A binder for the plasmid stabilization protein from Rhodospirillales faces a chemically mixed site. A helix bearing both aliphatic and charged side chains lies beside a valine-rich strand flanked by acids, and any polar group that is stripped of water on binding needs a new partner.

The target sequence is: MKQLSAMPRADATRLLDRLEEIALAPEVQHPNVLPLVGTPGSFRVRQGDWRAVFSIEEGDVVVERVAHRREVYR

The starting design, a minibinder of 91 residues, is: MKPLESPEEAKKKAKSKNNTKEAIEMSKALMDPSKIKGKLYLANAIVKTKDGKPKPFHLLYTKDGKAGLVIATSEESLVKKAEEVLKLLNQ

Predicted starting complex, target first:
């Protein structure tokens, strides 16, 4: 039986890697990054089953929340 | 993980090696802030990747039961953000 903990770790790693890429090149267009509707200056990024809402402040990425789709299956 | 108590601790930790394991644990803690004990942590320091490029820093904090994460791209920005968060948390 496959362990669920291993899958969330891999997905979390991918999301953090994506956020790091954004932070290292914030002016570049990144795949799956979109502005939030109704929240100026905030963006969302999707990586696999993970989503993160963030803003860019003085060249840094400030993450406001992270969500995983697994919670939706309830 | 060990909480930071001053911006000087963030600067000192930023010069040491860090690992991705702490960053992964910090991202999981963002999903469940009850696992965060303390108010400010540095989970990742500048660590060169396989191709020699630096990885940014991860600064995790909690305030009013909510978690925040800052990914800072320089030691200078990290120290500034750590100072700002500590001031906010100590108000």
């Amino acid at each position: 039986m496959k362990q669920l903990s291993a899958m969330p770790r891999a997905d979390a790693t991918r999301l953090l890697d994506r956020l790091e890429e954004i932070a290292l090149a914030p002016e570049v267009q990144h795949p799956n990054v979109l502005p939030l509707v109704g929240t100026p200056g905030s963006f969302r990024v999707r990586q696999g089953d993970w989503r993160a809402v963030f803003s860019i402040e003085e060249g840094d990425v400030v993450v406001e929340r992270v969500a995983h789709r697994r919670e939706v299956y309830r | 993980m060990k909480p930071l108590e001053s911006p000087e601790e963030a600067k000192k930790k930023a010069k040491s090696k860090n690992n991705t394991k702490e960053a992964i644990e910090m991202s999981k803690a963002l999903m469940d802030p009850s696992k965060i004990k303390g108010k400010l942590y540095l989970a990742n320091a500048i660590v060169k990747t396989k191709d020699g490029k630096p990885k940014p820093f991860h600064l995790l904090y909690t305030k009013d039961g909510k978690a925040g994460l800052v990914i800072a791209t320089s030691e200078e920005s990290l120290v500034k953000k750590a100072e700002e968060v500590l001031k906010l948390l100590n108000q």

All structures and binding effects described here come from computation and have yet to be tested by experiment.

At the start, Leu69 and Ile71 in the binder's third strand form backbone hydrogen bonds with target Val63 and Val61. The binder's second strand meets the target helix around Glu20, while lysines in its third helix pair with target Glu57 and Glu58. Edits are always to the binder, and each design is made from and compared with the working design, the best up to that point.

Thr73Asn, in the loop after the third strand, is predicted to be harmless. Threonine rests against target Ala23 and Leu24, whereas asparagine hydrogen-bonds to the backbone of target Ala23 and Gly59; both keep a backbone hydrogen bond to target Asp60. Packing seems to be traded evenly for polar contact, and Thr73 stays.

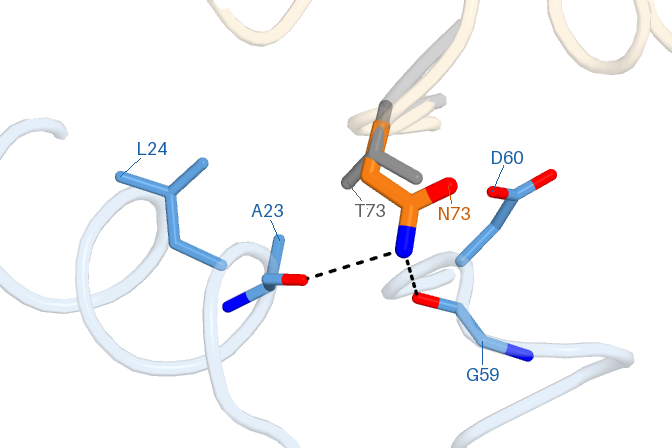
Thr73Asn, with the old side chain in gray, the new one in orange, and target Ala23, Leu24, Gly59 and Asp60 in blue. The close-ups each come from a single predicted structure, whose polar contacts are dashed; the description keeps to bonds found in a majority of the models.

Lys28Tyr in the second helix and His58Ile in the second strand together have a neutral predicted effect. Tyrosine lies against target Met7 and Arg9, where lysine had no lasting contact, but isoleucine gives up histidine's hydrogen bond to target Glu20. A gain may offset a loss, and neither edit is kept.

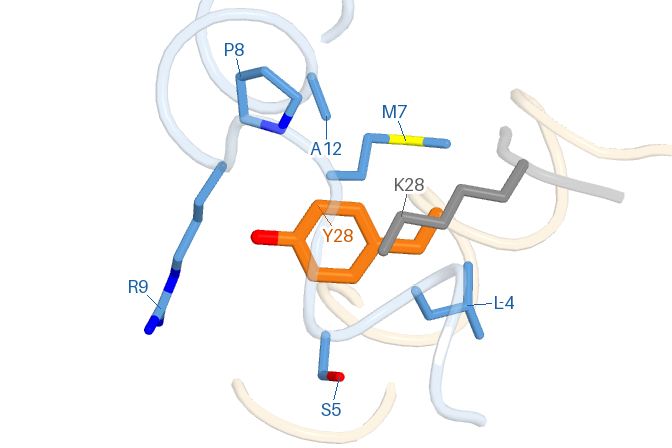
Lys28Tyr beside target Met7, Arg9 and their neighbors.

His58Gly is predicted to be harmful. Histidine both touches and hydrogen-bonds to target Glu20, and with glycine the binder has no reliable modelled placement. Since isoleucine was tolerated in the previous pair, the cause may be lost bulk or a more flexible strand as much as the missing bond.

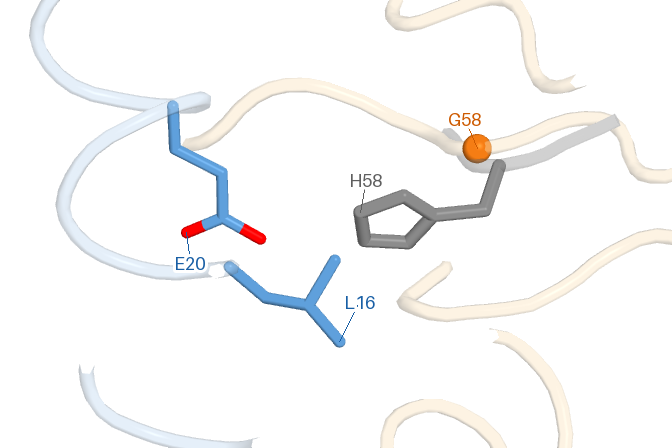
His58Gly with target Leu16 and Glu20.

For Ser27Leu, in the second helix, the predicted effect is very helpful. Serine only grazes target Ala12, while leucine reaches target Ala12, Leu15, Leu16 and Val66. Next door, binder Lys28 gains packing and a hydrogen bond to the backbone of target Met7, though binder Leu69 and Lys81 lose some packing. Covering a nonpolar patch between the target's helix and strand probably explains the gain. This becomes the working design.

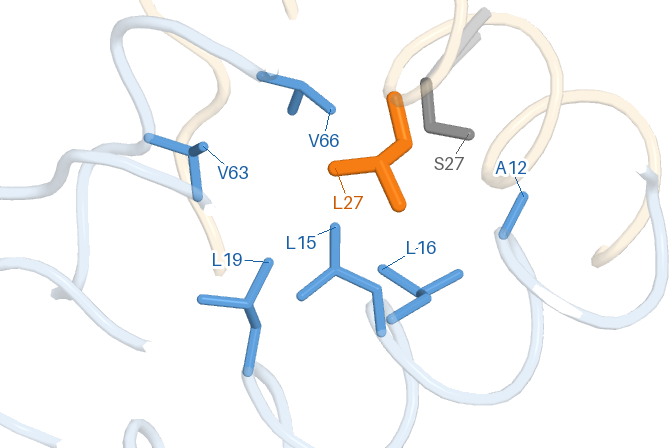
Ser27Leu among target Ala12, Leu15, Leu16, Leu19, Val63 and Val66.

Ala72Leu, just past the third strand, is predicted to be severely harmful. Alanine makes only glancing contact with target Asp60, yet the leucine design cannot be placed with confidence. There may be too little room for a larger side chain so close to the paired strands.

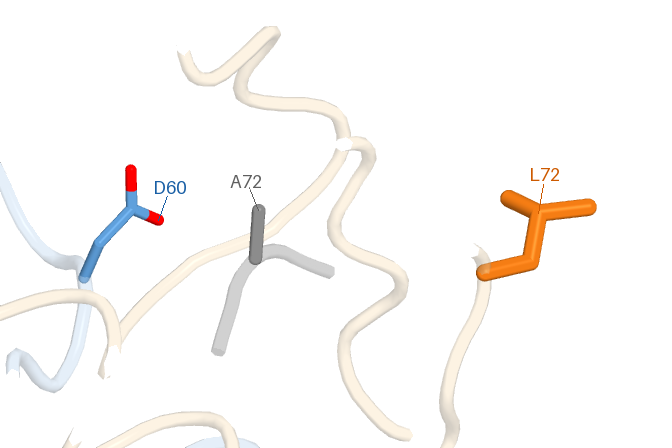
Ala72Leu laid onto the earlier design's pose, near target Asp60.

The loop edit Pro33Arg is strongly harmful in the prediction. Proline scarcely meets target Glu64, whereas arginine brings its positive charge close to target Arg65. Binder Leu30 also loses its contact with that arginine and its backbone hydrogen bond to target Val66. Repulsion and the loss of proline's rigidity could both contribute.

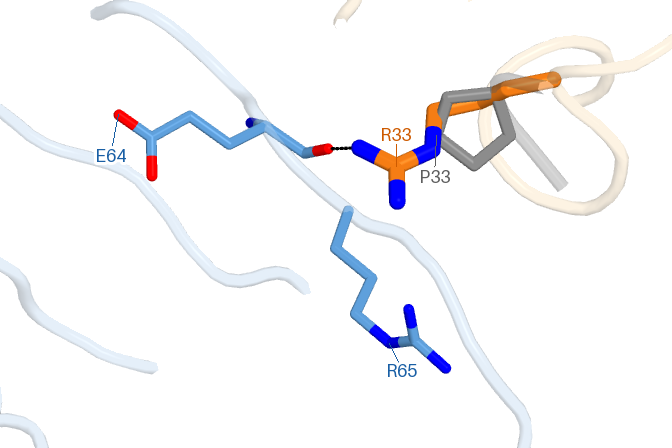
Pro33Arg next to target Glu64 and Arg65.

Pro54Leu and Gly68Val, in the second and third strands, are predicted to be harmless as a pair. Leucine touches target Leu24 as proline did, and valine, like glycine, only brushes target Val62 and Val63. Binder Leu30 and Pro56 lose contacts without evident cost. The working design is unchanged.

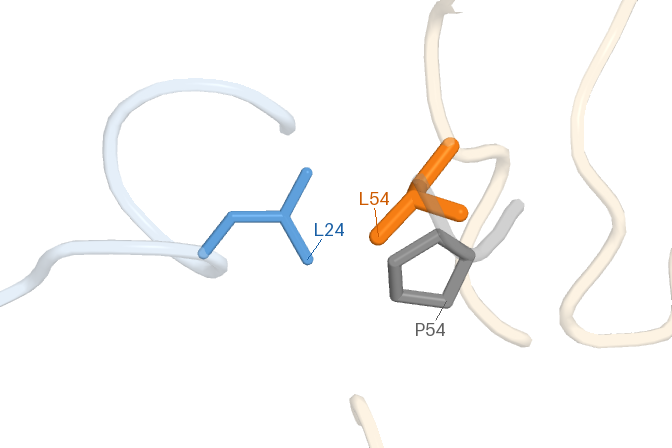
Pro54Leu beside target Leu24.

Combining Leu27His with Lys28Phe is predicted to do great harm. Histidine retains only target Leu16 from leucine's patch, and phenylalanine lies against target Arg9 in place of lysine's contacts with target Met7 and Ala12. The binder shifts, and its Leu30 leaves the target strand. A polar ring plausibly suits the patch poorly, but the two edits cannot be separated.

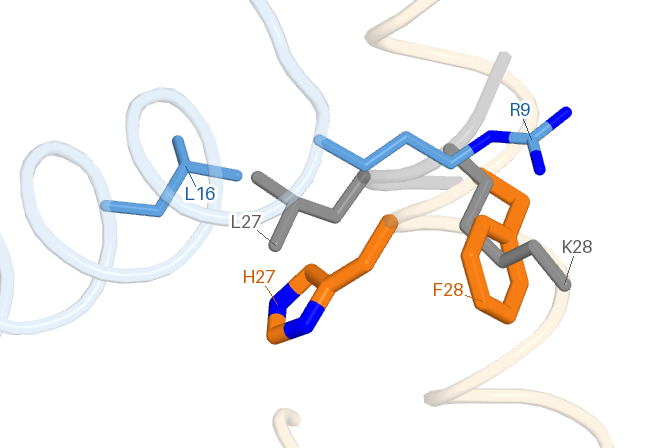
Leu27His and Lys28Phe with target Arg9 and Leu16, the old binder laid onto the new pose.

With Ala72Arg, the computed effect is very harmful. Arginine could in principle pair with target Asp60, which alanine hardly reaches, but no dependable binding arrangement emerges. As with leucine, size is a likely obstacle.

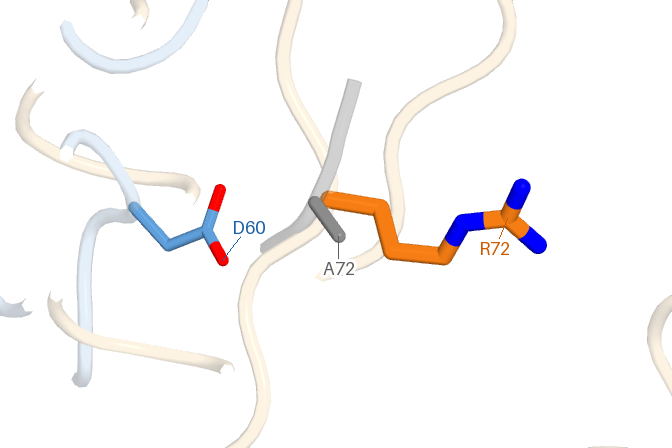
Ala72Arg laid onto the earlier design's pose, with target Asp60.

Ala45Arg, in the first strand, together with Pro54Ala is predicted to be helpful. Ala45 had no stable target contact; arginine lies along target Leu16 and Glu20 and forms salt bridges with target Asp17 and Glu20. Its hydrocarbon stem and charged tip match this mixed face of the helix. Ala54 still touches target Leu24, although binder Pro56 no longer does. The salt bridges are a plausible source of the gain, but neither edit is tested alone, and both enter the working design.

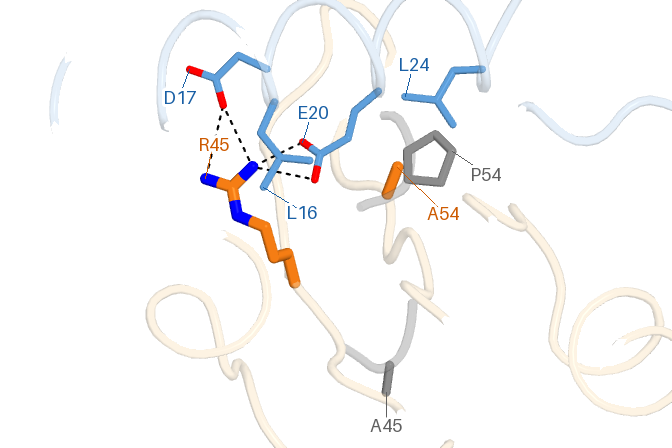
Ala45Arg and Pro54Ala with target Leu16, Asp17, Glu20 and Leu24, the old binder laid onto the new pose.

Pro56Lys and Gly68Lys, in the second and third strands, make a helpful pair by prediction. Lys56 rests against target Glu20 as proline did. Lys68 covers target Val62 and forms a salt bridge with target Glu57, where glycine offered almost nothing. Binder Ile24 gains target Ala12 and Leu16, while binder Ala54 and Thr73 lose their packing at the end of the target helix. The benefit may come from the new charge pair, from removing a strand proline, or from both. Both edits are carried forward.

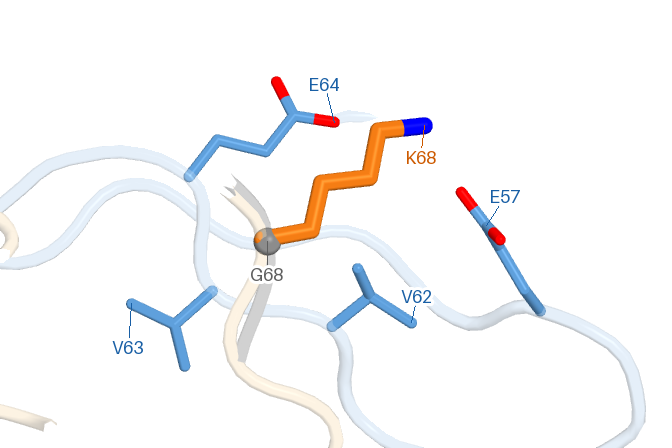
Gly68Lys beside target Glu57, Val62, Val63 and Glu64.

Leu30Glu, in the second helix, with Lys68Val is predicted to be harmful. Glutamate hydrogen-bonds to the backbone of target Arg65 and Val66 but lacks leucine's contact with target Val63. Valine forfeits the salt bridge to target Glu57, and binder Ile24 loses packing along the target helix. The new hydrogen bonds apparently fail to repay these losses and the cost of partly desolvating a carboxylate.

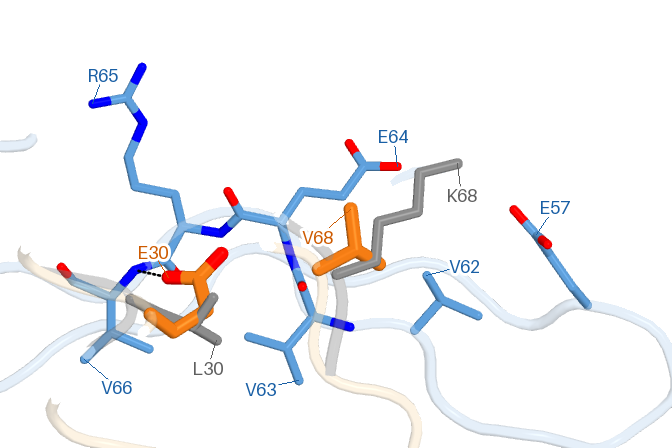
Leu30Glu and Lys68Val with target Glu57 and Val62 through Val66.

Ala23Gly and Leu27Thr, both in the binder's second helix, are expected to be highly harmful together. Binder position 23 only skims target Leu16 either way. Threonine touches target Met7 but loses the whole patch that leucine covered. This fits a need for nonpolar reach at position 27, although glycine may also weaken the helix.

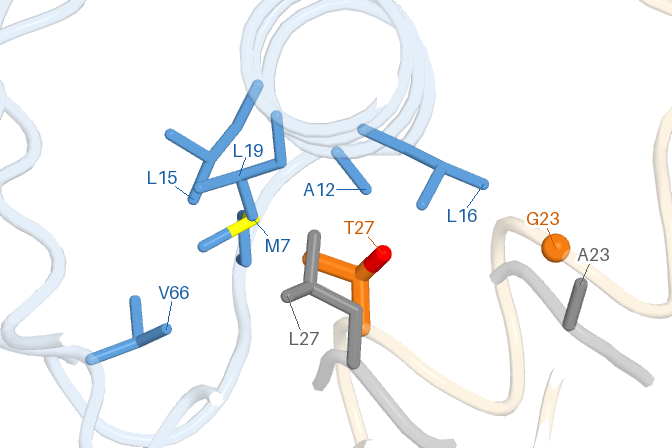
Leu27Thr and Ala23Gly with target Met7, Ala12, Leu15, Leu16, Leu19 and Val66.

Ala72Tyr is predicted to cause severe harm. Alanine's faint contact with target Asp60 gives way to a complex whose geometry is uncertain. Aliphatic, charged and aromatic replacements thus fare alike, which points to bulk as their shared problem.

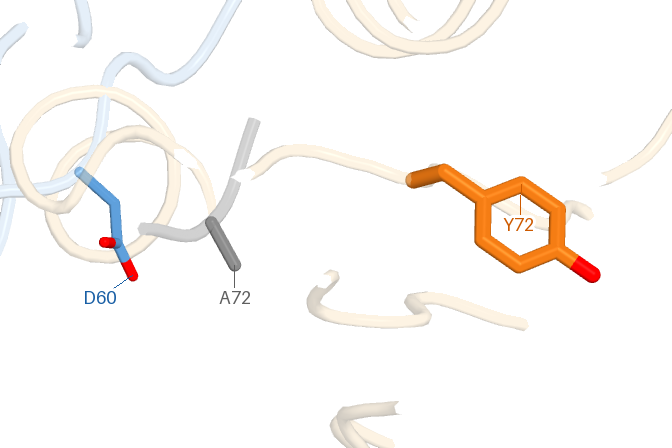
Ala72Tyr laid onto the earlier design's pose, beside target Asp60.

The prediction for His58Lys is a harmful one. Lysine replaces the hydrogen bond to target Glu20 with a salt bridge and lies against target Leu16 and Glu20, while binder Ile24 exchanges target Ala12 and Leu16 for Arg9. The local contacts look favorable and do not explain the result; competition with binder Arg45 for the same acid is one possibility.

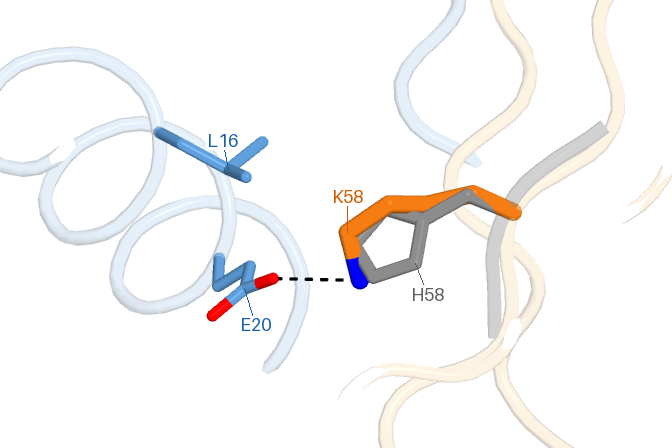
His58Lys facing target Leu16 and Glu20.

Ile71Tyr in the third strand, joined by Ser77Pro in the third helix, is predicted to be very harmful. Isoleucine nestles against target Leu19, Glu20, Ala23 and Val61 and pairs with the Val61 backbone, whereas tyrosine merely grazes target Leu16 and Glu20. Proline loses serine's hydrogen bond to target Asp60, and the binder shifts. Either an oversized ring or a disturbed helix could be responsible.

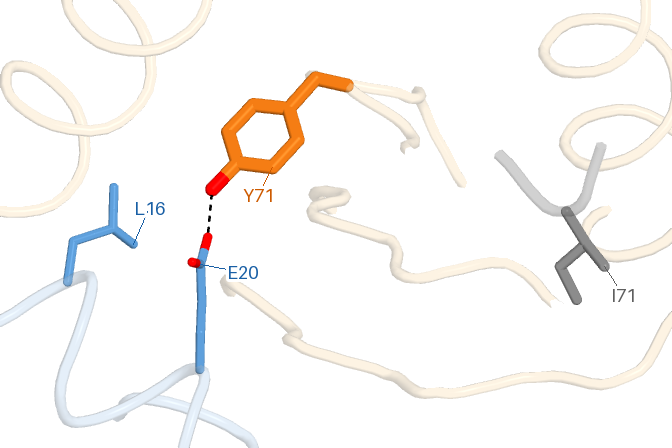
Ile71Tyr with target Leu16 and Glu20, the old binder laid onto the new pose.

Pairing Ala72Leu with Lys81Glu, in the third helix, is computed to be strongly harmful. The original residues lie at the fringe of target Asp60 and Glu57, respectively, and the edited binder finds no convincing placement. Glutamate might be repelled by these acids, but Ala72Leu alone already did comparable harm in an earlier design.

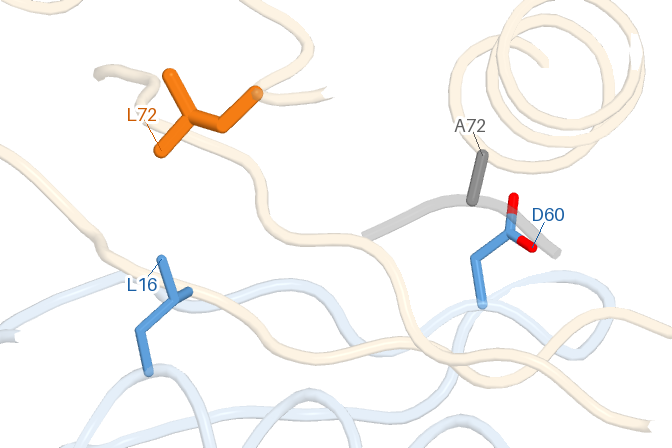
Ala72Leu laid onto the earlier design's pose, with target Leu16 and Asp60.

Lys28Ile with Lys56Phe is predicted to be harmless. Isoleucine keeps contact with target Ala12 but loses Met7, while phenylalanine adds target Leu24 to the contact with Glu20. Binder Thr73 and Lys81 regain contacts as binder Ile24 and Leu30 lose some. The changes appear to balance, and neither edit is adopted.

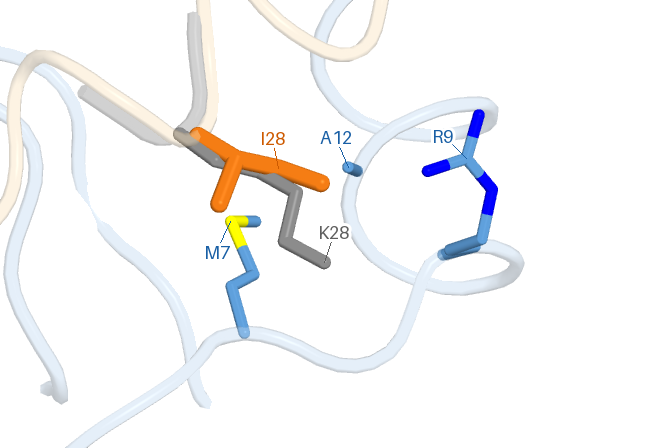
Lys28Ile near target Met7, Arg9 and Ala12.

The best design overall carries Ser27Leu, Ala45Arg, Pro54Ala, Pro56Lys and Gly68Lys. It is predicted to be far better than the start, with a confidently modelled interface.

Its sequence is: MKPLESPEEAKKKAKSKNNTKEAIEMLKALMDPSKIKGKLYLANRIVKTKDGKAKKFHLLYTKDGKAKLVIATSEESLVKKAEEVLKLLNQ

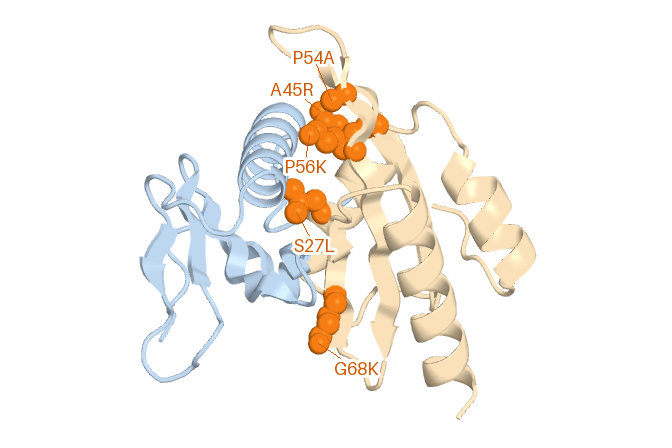
The whole final complex, with the target in pale blue, the binder in pale orange and side chains that differ from the start as orange spheres.

Against this target, the predictions favor a binder that pairs with the target strand through the backbone of positions 69 and 71 and covers the nearby nonpolar surface with aliphatic side chains. Binder Leu27 has the clearest support, accompanied by Ile24, Leu30, Met31 and Ile71. Around them, the favored design places long, positive side chains at 45 and 68, facing target Asp17, Glu20 and Glu57, although each arrived with a second edit. Binder positions 28, 54, 56 and 73 tolerate some variety.

The predictions also favor keeping binder Ala72, His58 and Pro33. They argue against bulk at 72 and positive charge near target Arg65 and, less directly because the edits were paired, against polar replacements at 27 and 30 or a large ring at 71.